# Substitutions in a minibinder against bacterial ApaG

The target is the bacterial protein ApaG.

Target sequence: MPSPQGPASSGPCPKGADVSHPITGRSEATTDDVVVRVEARYVPEQSTPSHRQFLFSYSVTIENRGRTPVKLLTRHWVIKDATGDTQRVEGVGVVGETPTIAPGKSHTYSSFCPLRTEFGTMEGSYGMIRVTSGDTETFRAQIAPFSLRVPTAVN

Starting binder sequence: QEEKEIEKYFEKLKKFLEKNGLSIEVYIFFRNQFKPLLPKVSKKDRPKFVSKKIKKAKKTLKKILNQ

This is the structural model for those sequences.
Amino acid sequence: MPSPQGPASSGPCPKGADVSHPITGRSEATTDDVVVRVEARYVPEQSTPSHRQFLFSYSVTIENRGRTPVKLLTRHWVIKDATGDTQRVEGVGVVGETPTIAPGKSHTYSSFCPLRTEFGTMEGSYGMIRVTSGDTETFRAQIAPFSLRVPTAVN
Amino acid sequence: QEEKEIEKYFEKLKKFLEKNGLSIEVYIFFRNQFKPLLPKVSKKDRPKFVSKKIKKAKKTLKKILNQ
């Protein structure tokens, strides 16, 4: 993502993005040697605050620190907005994939969450299987709560 | 006519979102964002207006998804 120095005046933007939006929420949790890290951002280009339409993006990194492969099969989200309304989302895979993550490797994906308020939270779990010595075992990798929020206007 | 053409553009958006594993709630978000703007646009120009809005939305989403 952008690695060039921002103070270098009016030169071209860093590769991969015109302007990188600030991270406004993040979380990390470890379950059975699987680390789930999330970074959330507000997407002003596709939001209309005057009509209570706020789009957020989030990037998830799932790292397998264990010694055997794990496979992500299902996702389970609990989404709350500032009014207290709760939405639950469940489904197969993430962004159309059920990735297998080898020992020491990670899988990263991004997705979106629309809200009608400037603030909300997300949390949940991934249904996973781990293959060991001819056996499989299921477990739920936890997604620790993180905030979705419109950042404070600051230069 | 114009209404059918507009709905074809929304259907293309819906399919793009499904292909990228994005929820129906994201589709509803964009539909509710774009449709209320149509009365401010002449009927003749509405399909092009929607097409441009959808193209911009897809570009923004693709950029984020490919990060």
């Amino acid at each position: 993502m952008p690695s060039p120095q921002g103070p270098a005046s009016s030169g071209p933007c860093p590769k991969g993005a015109d302007v990188s939006h600030p991270i406004t929420g993040r979380s990390e949790a470890t379950t059975d040697d699987v680390v789930v890290r999330v970074e959330a951002r507000y997407v002003p280009e596709q939001s209309t605050p005057s009509h209570r339409q706020f789009l957020f993006s989030y990037s998830v990194t799932i790292e397998n620190r264990g010694r055997t492969p794990v496979k992500l099969l299902t996702r389970h989200w609990v989404i709350k907005d500032a009014t207290g309304d709760t939405q639950r989302v469940e489904g197969v895979g993430v962004v159309g994939e059920t990735p297998t993550i080898a020992p020491g490797k990670s899988h990263t994906y991004s997705s979106f969450c629309p809200l009608r308020t400037e603030f909300g939270t997300m949390e949940g779990s991934y249904g996973m299987i781990r293959v060991t010595s001819g056996d499989t075992e299921t477990f739920r990798a936890q997604i620790a709560p993180f905030s979705l929020r419109v950042p404070t206007a600051v230069n | 006519q114009e209404e059918k053409e507009i709905e074809k553009y929304f259907e293309k958006l819906k399919k793009f979102l499904e292909k990228n594993g994005l929820s129906i709630e994201v589709y509803i978000f964009f539909r509710n964002q774009f449709k209320p703007l149509l009365p401010k646009v002449s009927k003749k120009d509405r399909p092009k207006f929607v097409s441009k809005k959808i193209k911009k939305a897809k570009k923004t989403l693709k950029k984020i998804l490919n990060q």

All structures and effects on binding described here are computed predictions, not laboratory measurements.

## 1. p.Ala57Tyr

The substitution p.Ala57Tyr, in binder helix 3, is expected to reduce affinity greatly. Ala57 only grazes target Gln46, and with tyrosine the binder cannot be placed reliably. The ring probably needs more room than this site offers. The starting design remains the incumbent, the best so far.

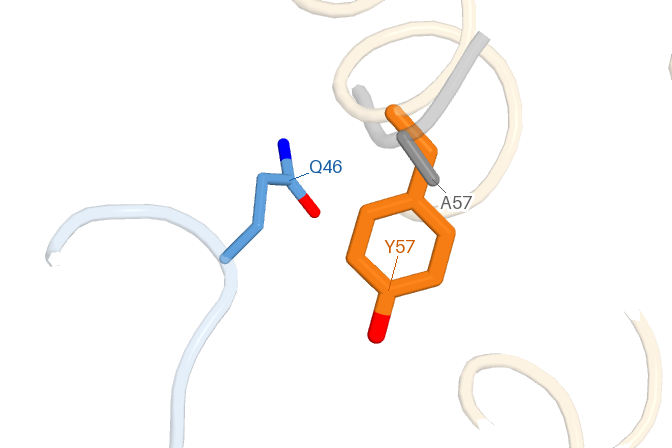
Binder p.Ala57Tyr beside target Gln46, with the old side chain gray, the new one orange and the target residue blue. Dashes in these pictures mark polar contacts in a single prediction; the text follows the consensus of the predictions, so the two can differ.

## 2. p.Gln33Leu

In helix 2, p.Gln33Leu brings a large predicted loss. Gln33 hydrogen-bonds to the target's Gln46 backbone and Thr48 and rests against Gln53. Leucine's side chain cannot hydrogen-bond, which may explain why the binder adopts another pose, with Leu33 against target Gly134.

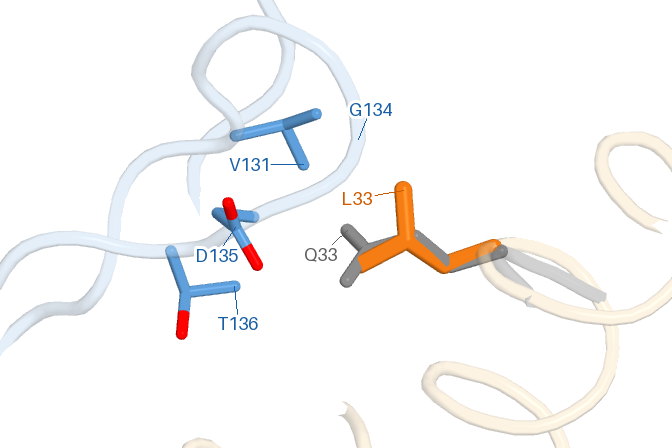
p.Gln33Leu near target Val131, Gly134, Asp135 and Thr136, with the earlier binder superposed on the variant's pose.

## 3. p.Gly21Met, p.Leu22Gln and p.Asn32Thr

This variant is predicted to bind far more weakly. In the incumbent's loop, Gly21 skims target Val95 and Gly96, while Leu22 lies against target Ser111 and Phe112. In helix 2, Asn32 hydrogen-bonds through its backbone to target Gln53. No dependable complex emerges after the substitutions. Losing the nonpolar leucine may contribute, but its effect is not isolated.

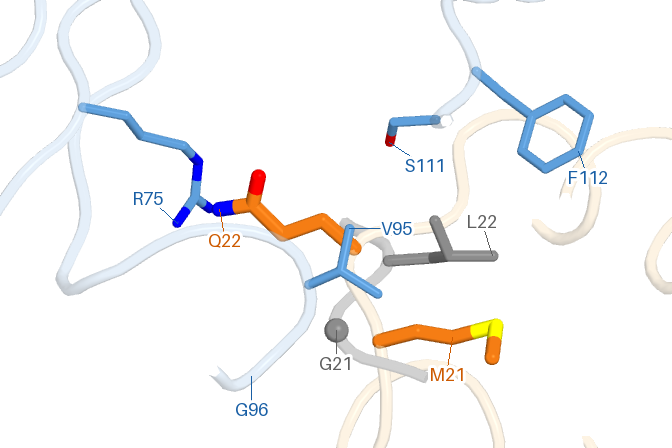
p.Leu22Gln and p.Gly21Met, superposed on the earlier pose, near target Val95, Gly96, Ser111 and Phe112.

## 4. p.Leu61Lys

The helix 3 substitution p.Leu61Lys is predicted to diminish binding sharply. Leu61 sits against target Phe112, whereas the lysine variant has no well-defined placement. A likely reason is the cost of partly burying a charge on a hydrophobic surface.

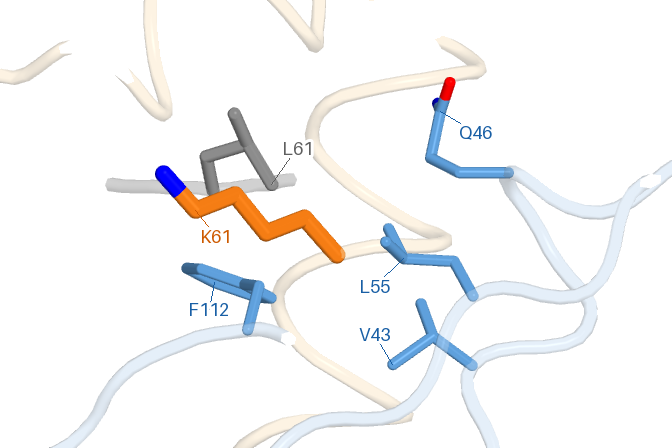
p.Leu61Lys, superposed on the earlier pose, with target Val43, Gln46, Leu55 and Phe112.

## 5. p.Glu25Lys, p.Ala57Leu and p.Lys63Arg

Together these substitutions give a large predicted loss. Originally, Glu25 brushes target Gln87 and Pro114, Ala57 brushes target Gln46, and Lys63 forms a salt bridge with target Asp18. The variant's position is uncertain. Crowding at binder position 57 would agree with variant 1, although the other substitutions could contribute.

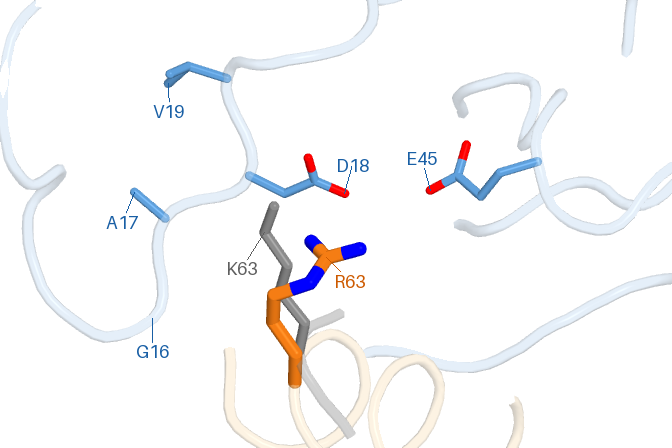
p.Lys63Arg near target Gly16 to Val19 and Glu45.

## 6. p.Leu61Ile

With p.Leu61Ile, predicted affinity is essentially unchanged. Isoleucine meets target Phe112 as leucine does, suggesting that this site accepts different branching when size and hydrophobicity are preserved. The incumbent keeps Leu61.

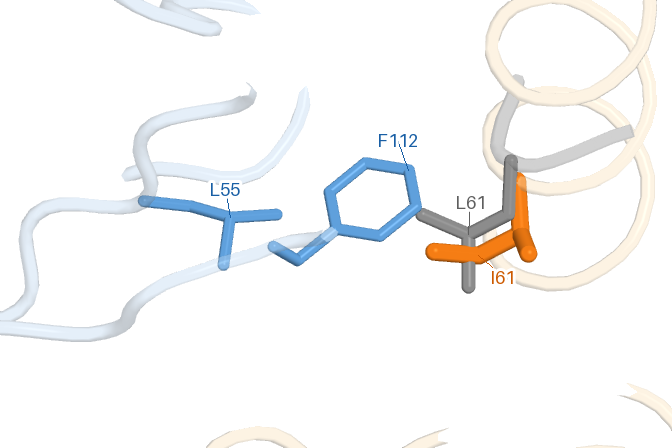
p.Leu61Ile beside target Leu55 and Phe112.

## 7. p.Gln33Arg

The substitution p.Gln33Arg is expected to enhance affinity. Arginine preserves glutamine's hydrogen bonds to the target's Gln46 backbone and Thr48, along with its Gln53 contact. It adds hydrogen bonds to the target's Glu45 backbone and Gln46 side chain, and lies against Gln46, although binder Thr60 loses its hydrogen bond to that residue. Arginine's reach and donor-rich guanidinium group seem to suit the oxygen atoms along this target loop. This variant becomes the incumbent.

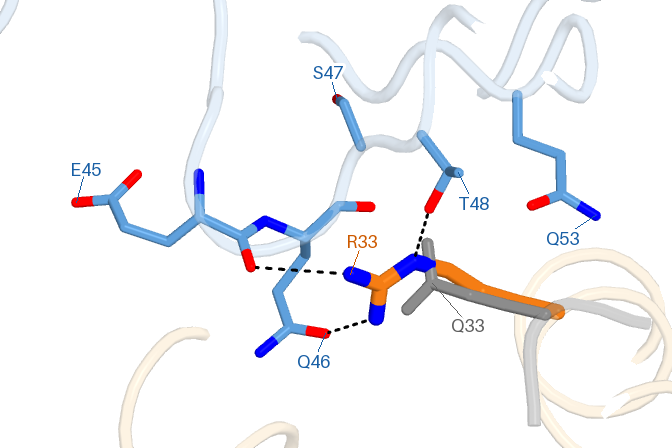
p.Gln33Arg with target Glu45 to Thr48 and Gln53.

## 8. p.Val26Leu, p.Arg33Tyr and p.Lys35Arg

These helix 2 substitutions are predicted to diminish binding severely. In the incumbent, Val26 lightly touches target Phe112 and Pro114, Lys35 has no persistent partner, and Arg33 bonds to the target's Gln46 loop. The variant lacks a reliable pose, plausibly because tyrosine cannot reproduce arginine's network, though that substitution is not tested alone.

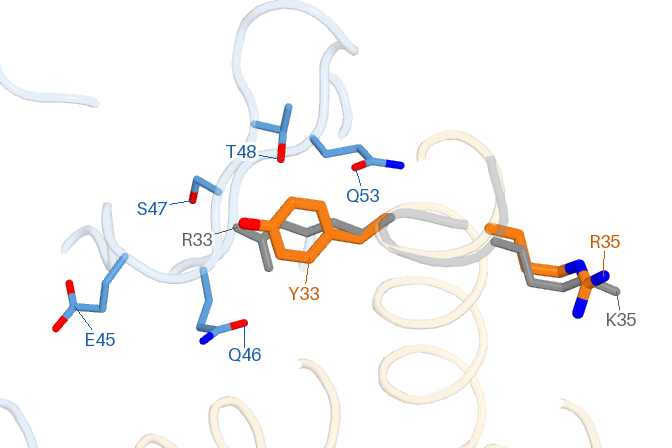
p.Arg33Tyr and p.Lys35Arg with target Glu45 to Thr48 and Gln53.

## 9. p.Leu61Thr

A large predicted loss follows p.Leu61Thr. Threonine still touches target Phe112, which gains contact with binder Val26 but loses binder Leu65. Binder Thr60 also regains its hydrogen bond to target Gln46. These exchanges do not explain so large an effect; perhaps the smaller, more polar side chain covers the aromatic ring poorly.

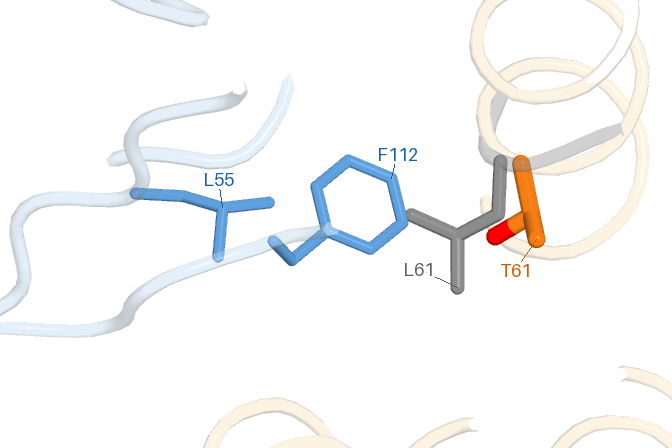
p.Leu61Thr beside target Leu55 and Phe112.

## 10. p.Leu65Phe

Near the end of helix 3, p.Leu65Phe is expected to reduce affinity greatly. Both side chains lie against target Phe112, so the contacts offer no explanation. A broad, rigid ring may fit here less comfortably than an aliphatic chain.

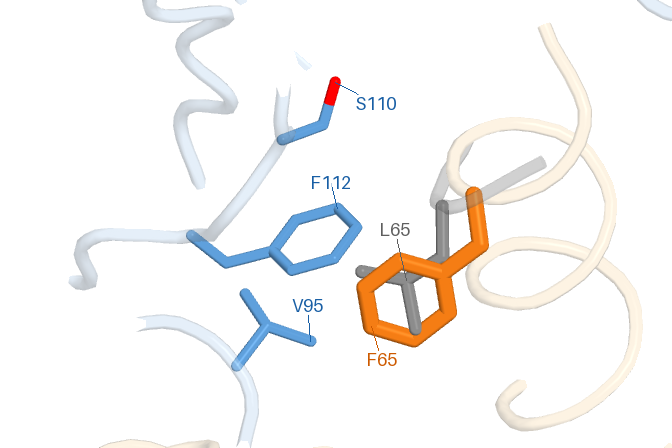
p.Leu65Phe with target Val95, Ser110 and Phe112.

## 11. p.Lys40Glu, p.Lys56Ser and p.Leu65Met

This variant is predicted to bind more tightly. In helix 3, Lys56 scarcely reaches target Gln46, whereas Ser56 hydrogen-bonds to it through both backbone and side chain. Binder Thr60 recovers its bond to the same glutamine, while Arg33 gives up its bond to the target's Glu45 backbone. Met65 maintains leucine's contact with target Phe112, and position 40, in helix 2, has no lasting target contact either way.

Serine's small hydroxyl-bearing side chain is a plausible source of the gain, but no substitution can be credited individually. All three pass into the new incumbent.

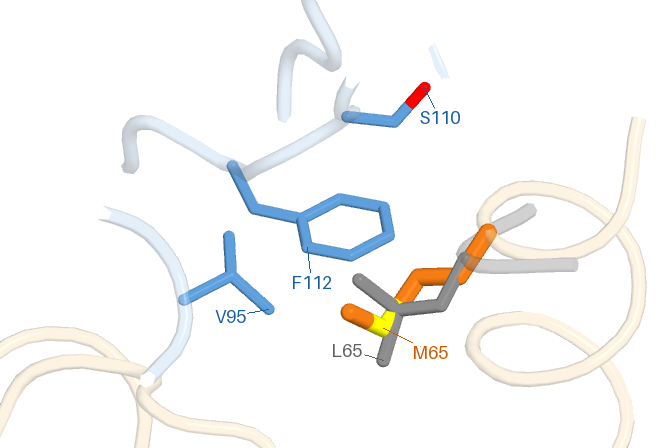
p.Leu65Met with target Val95, Ser110 and Phe112.

## 12. p.Arg33Lys, p.Leu61His and p.Gln67Ala

The combination produces a large predicted loss. Beforehand, Arg33 bonds to target Gln46 and Thr48, Leu61 meets target Phe112, and terminal Gln67 makes no stable contact. Afterward, the binder has no trustworthy placement. Lysine keeps the charge but lacks arginine's spread of donors, and histidine adds polarity at a hydrophobic site; either could be responsible.

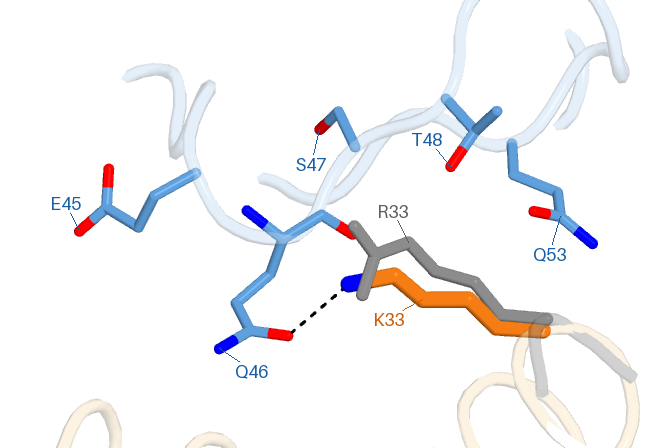
p.Arg33Lys with target Glu45 to Thr48 and Gln53.

## 13. p.Lys63Arg

Alone, p.Lys63Arg leaves predicted binding about the same. In this incumbent, Lys63 of helix 3 has no consistent target partner. Arginine rests against target Asp18 and forms salt bridges with it and with target Glu45. Such pairs may yield little because water competes for the charges. The incumbent retains Lys63.

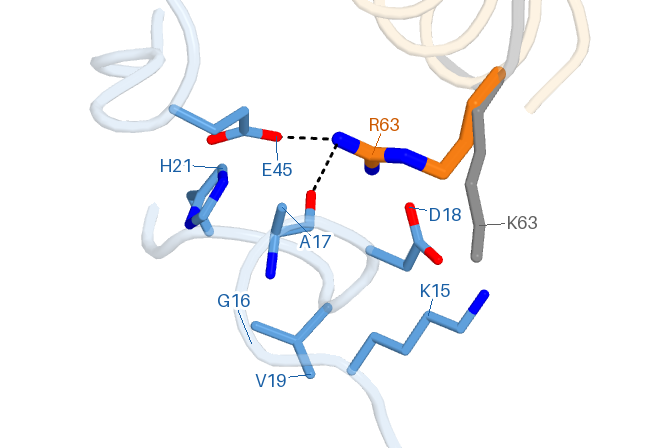
p.Lys63Arg near target Lys15 to Val19, His21 and Glu45.

## 14. p.Leu61Arg

The p.Leu61Arg variant is predicted to bind much more weakly. Leucine's contact with target Phe112 gives way to an unresolved pose. As with lysine, a positive charge appears ill suited to this nonpolar patch.

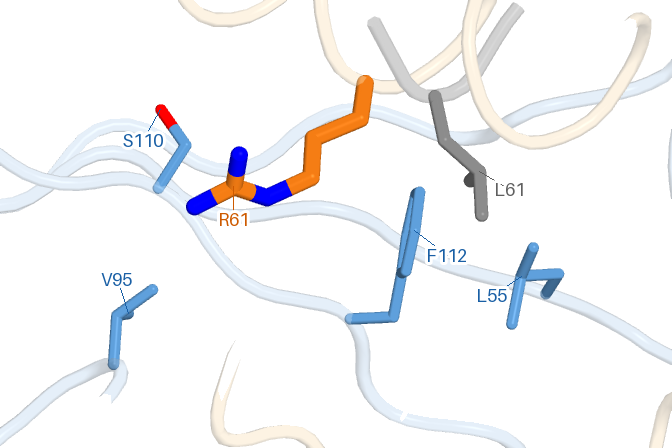
p.Leu61Arg with target Leu55, Val95, Ser110 and Phe112.

## 15. p.Arg33His, p.Lys63Ile and p.Met65Asn

These substitutions are expected to reduce affinity sharply. Lys63 has no regular contact to lose, but Arg33 bonds to target Gln46 and Thr48, and Met65 adjoins target Phe112. The variant cannot be positioned with confidence. Histidine's shorter reach and asparagine's polarity are both possible causes.

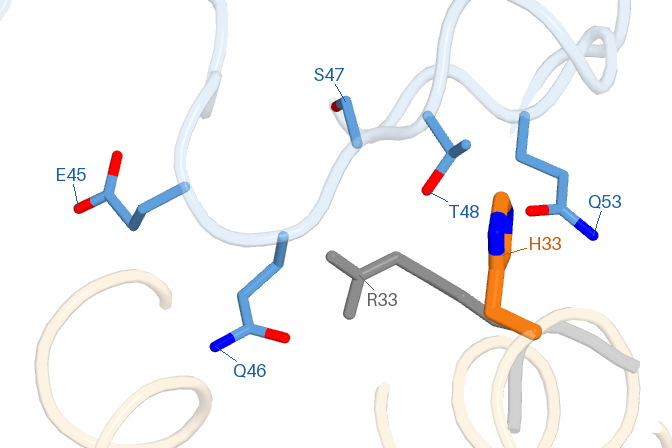
p.Arg33His, superposed on the earlier pose, with target Glu45 to Thr48 and Gln53.

## 16. p.Leu22Phe, p.Phe29Tyr and p.Arg33Gln

Here the result is a large predicted loss. Phe22 keeps leucine's contacts with target Ser111 and Phe112. Tyr29, in helix 2, keeps phenylalanine's contacts with target Gln53, Phe54, Leu55 and Pro114, adding a hydrogen bond to the Gln46 backbone. However, Gln33 lacks arginine's hold on the side chain of target Gln46, Ser56 loses its backbone bond to that residue, and Met65 leaves target Phe112. The added bond apparently cannot offset these losses, whose individual weights are unknown.

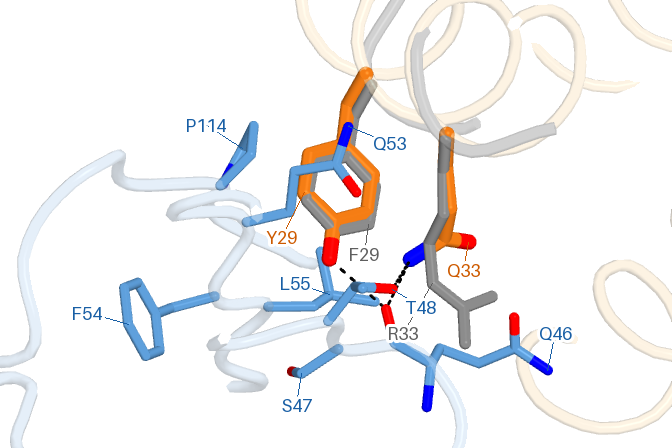
p.Phe29Tyr and p.Arg33Gln with target Gln46 to Thr48, Gln53 to Leu55 and Pro114.

## 17. p.Leu22Ala, p.Phe29Tyr and p.Leu61Pro

This set is predicted to diminish binding greatly. The incumbent's Leu22 and Leu61 both contact target Phe112, and Phe29 lies against target Gln53 to Leu55 and Pro114. No credible pose is found for the variant. Alanine removes hydrophobic surface and proline may distort helix 3, but the effects cannot be separated.

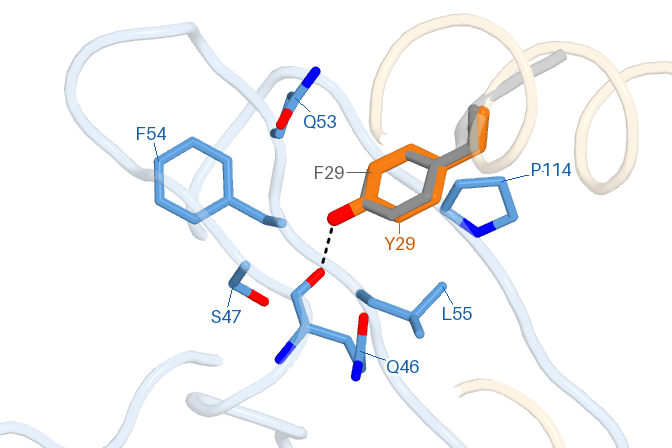
p.Phe29Tyr with target Gln46, Gln53 to Leu55 and Pro114.

## 18. p.Val26Leu

On its own, p.Val26Leu has little effect on predicted affinity. Valine only skims target Phe112 and Pro114, whereas the longer leucine settles against Phe112. Binder Arg33 regains its bond to the target's Glu45 backbone, but binder Leu22 leaves target Ser111, so the changes may cancel. The incumbent keeps Val26.

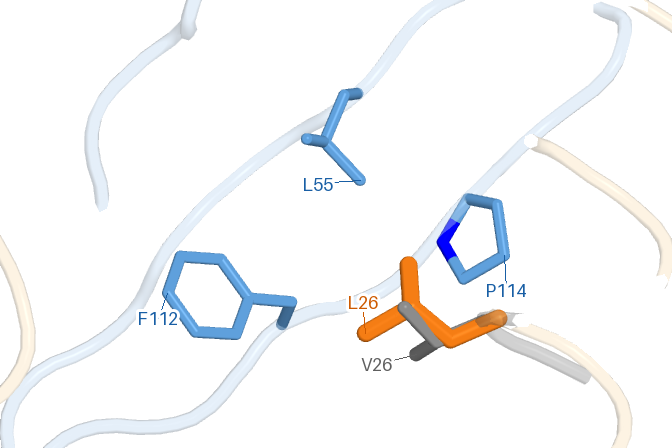
p.Val26Leu with target Leu55, Phe112 and Pro114.

## The resulting design

The best design overall is variant 11, which carries p.Gln33Arg, p.Lys40Glu, p.Lys56Ser and p.Leu65Met. It is predicted to bind more tightly than the starting binder, and its interface is modelled with confidence.

Final binder sequence: QEEKEIEKYFEKLKKFLEKNGLSIEVYIFFRNRFKPLLPEVSKKDRPKFVSKKIKSAKKTLKKIMNQ

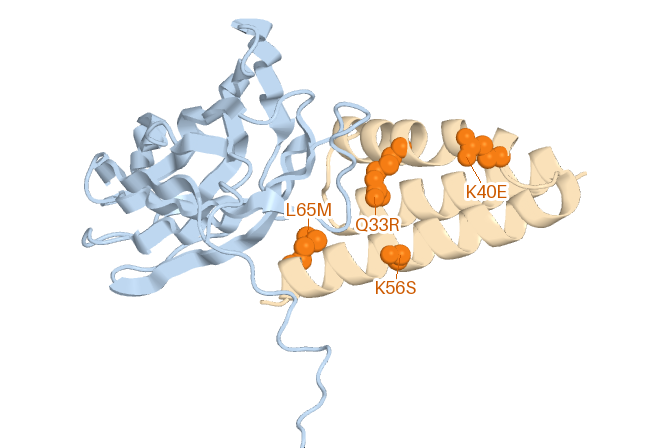
The final complex, with the target pale blue, the binder pale orange and side chains that differ from the start as orange spheres.

## What ApaG asks of a binder

The predictions favor hydrogen-bonding partners around the target's Gln46 loop. Arginine is the preferred residue among those tried at binder position 33. Small hydroxyl side chains at positions 56 and 60 also engage target Gln46, although their separate contributions are untested. Binder Phe29 and Phe30 provide aromatic packing nearby, and the backbone of binder Asn32 bonds to target Gln53.

Around target Phe112, the predictions favor medium-sized, nonaromatic hydrophobic side chains: leucine at binder position 22, leucine or isoleucine at 61, isoleucine at 64, and methionine or leucine at 65. Extra contacts from Leu26 or Arg63 bring no clear predicted gain.

The single substitutions argue against leucine at 33, a bulky ring at 57, positively charged or small polar residues at 61, and phenylalanine at 65, each of which is expected to reduce affinity greatly.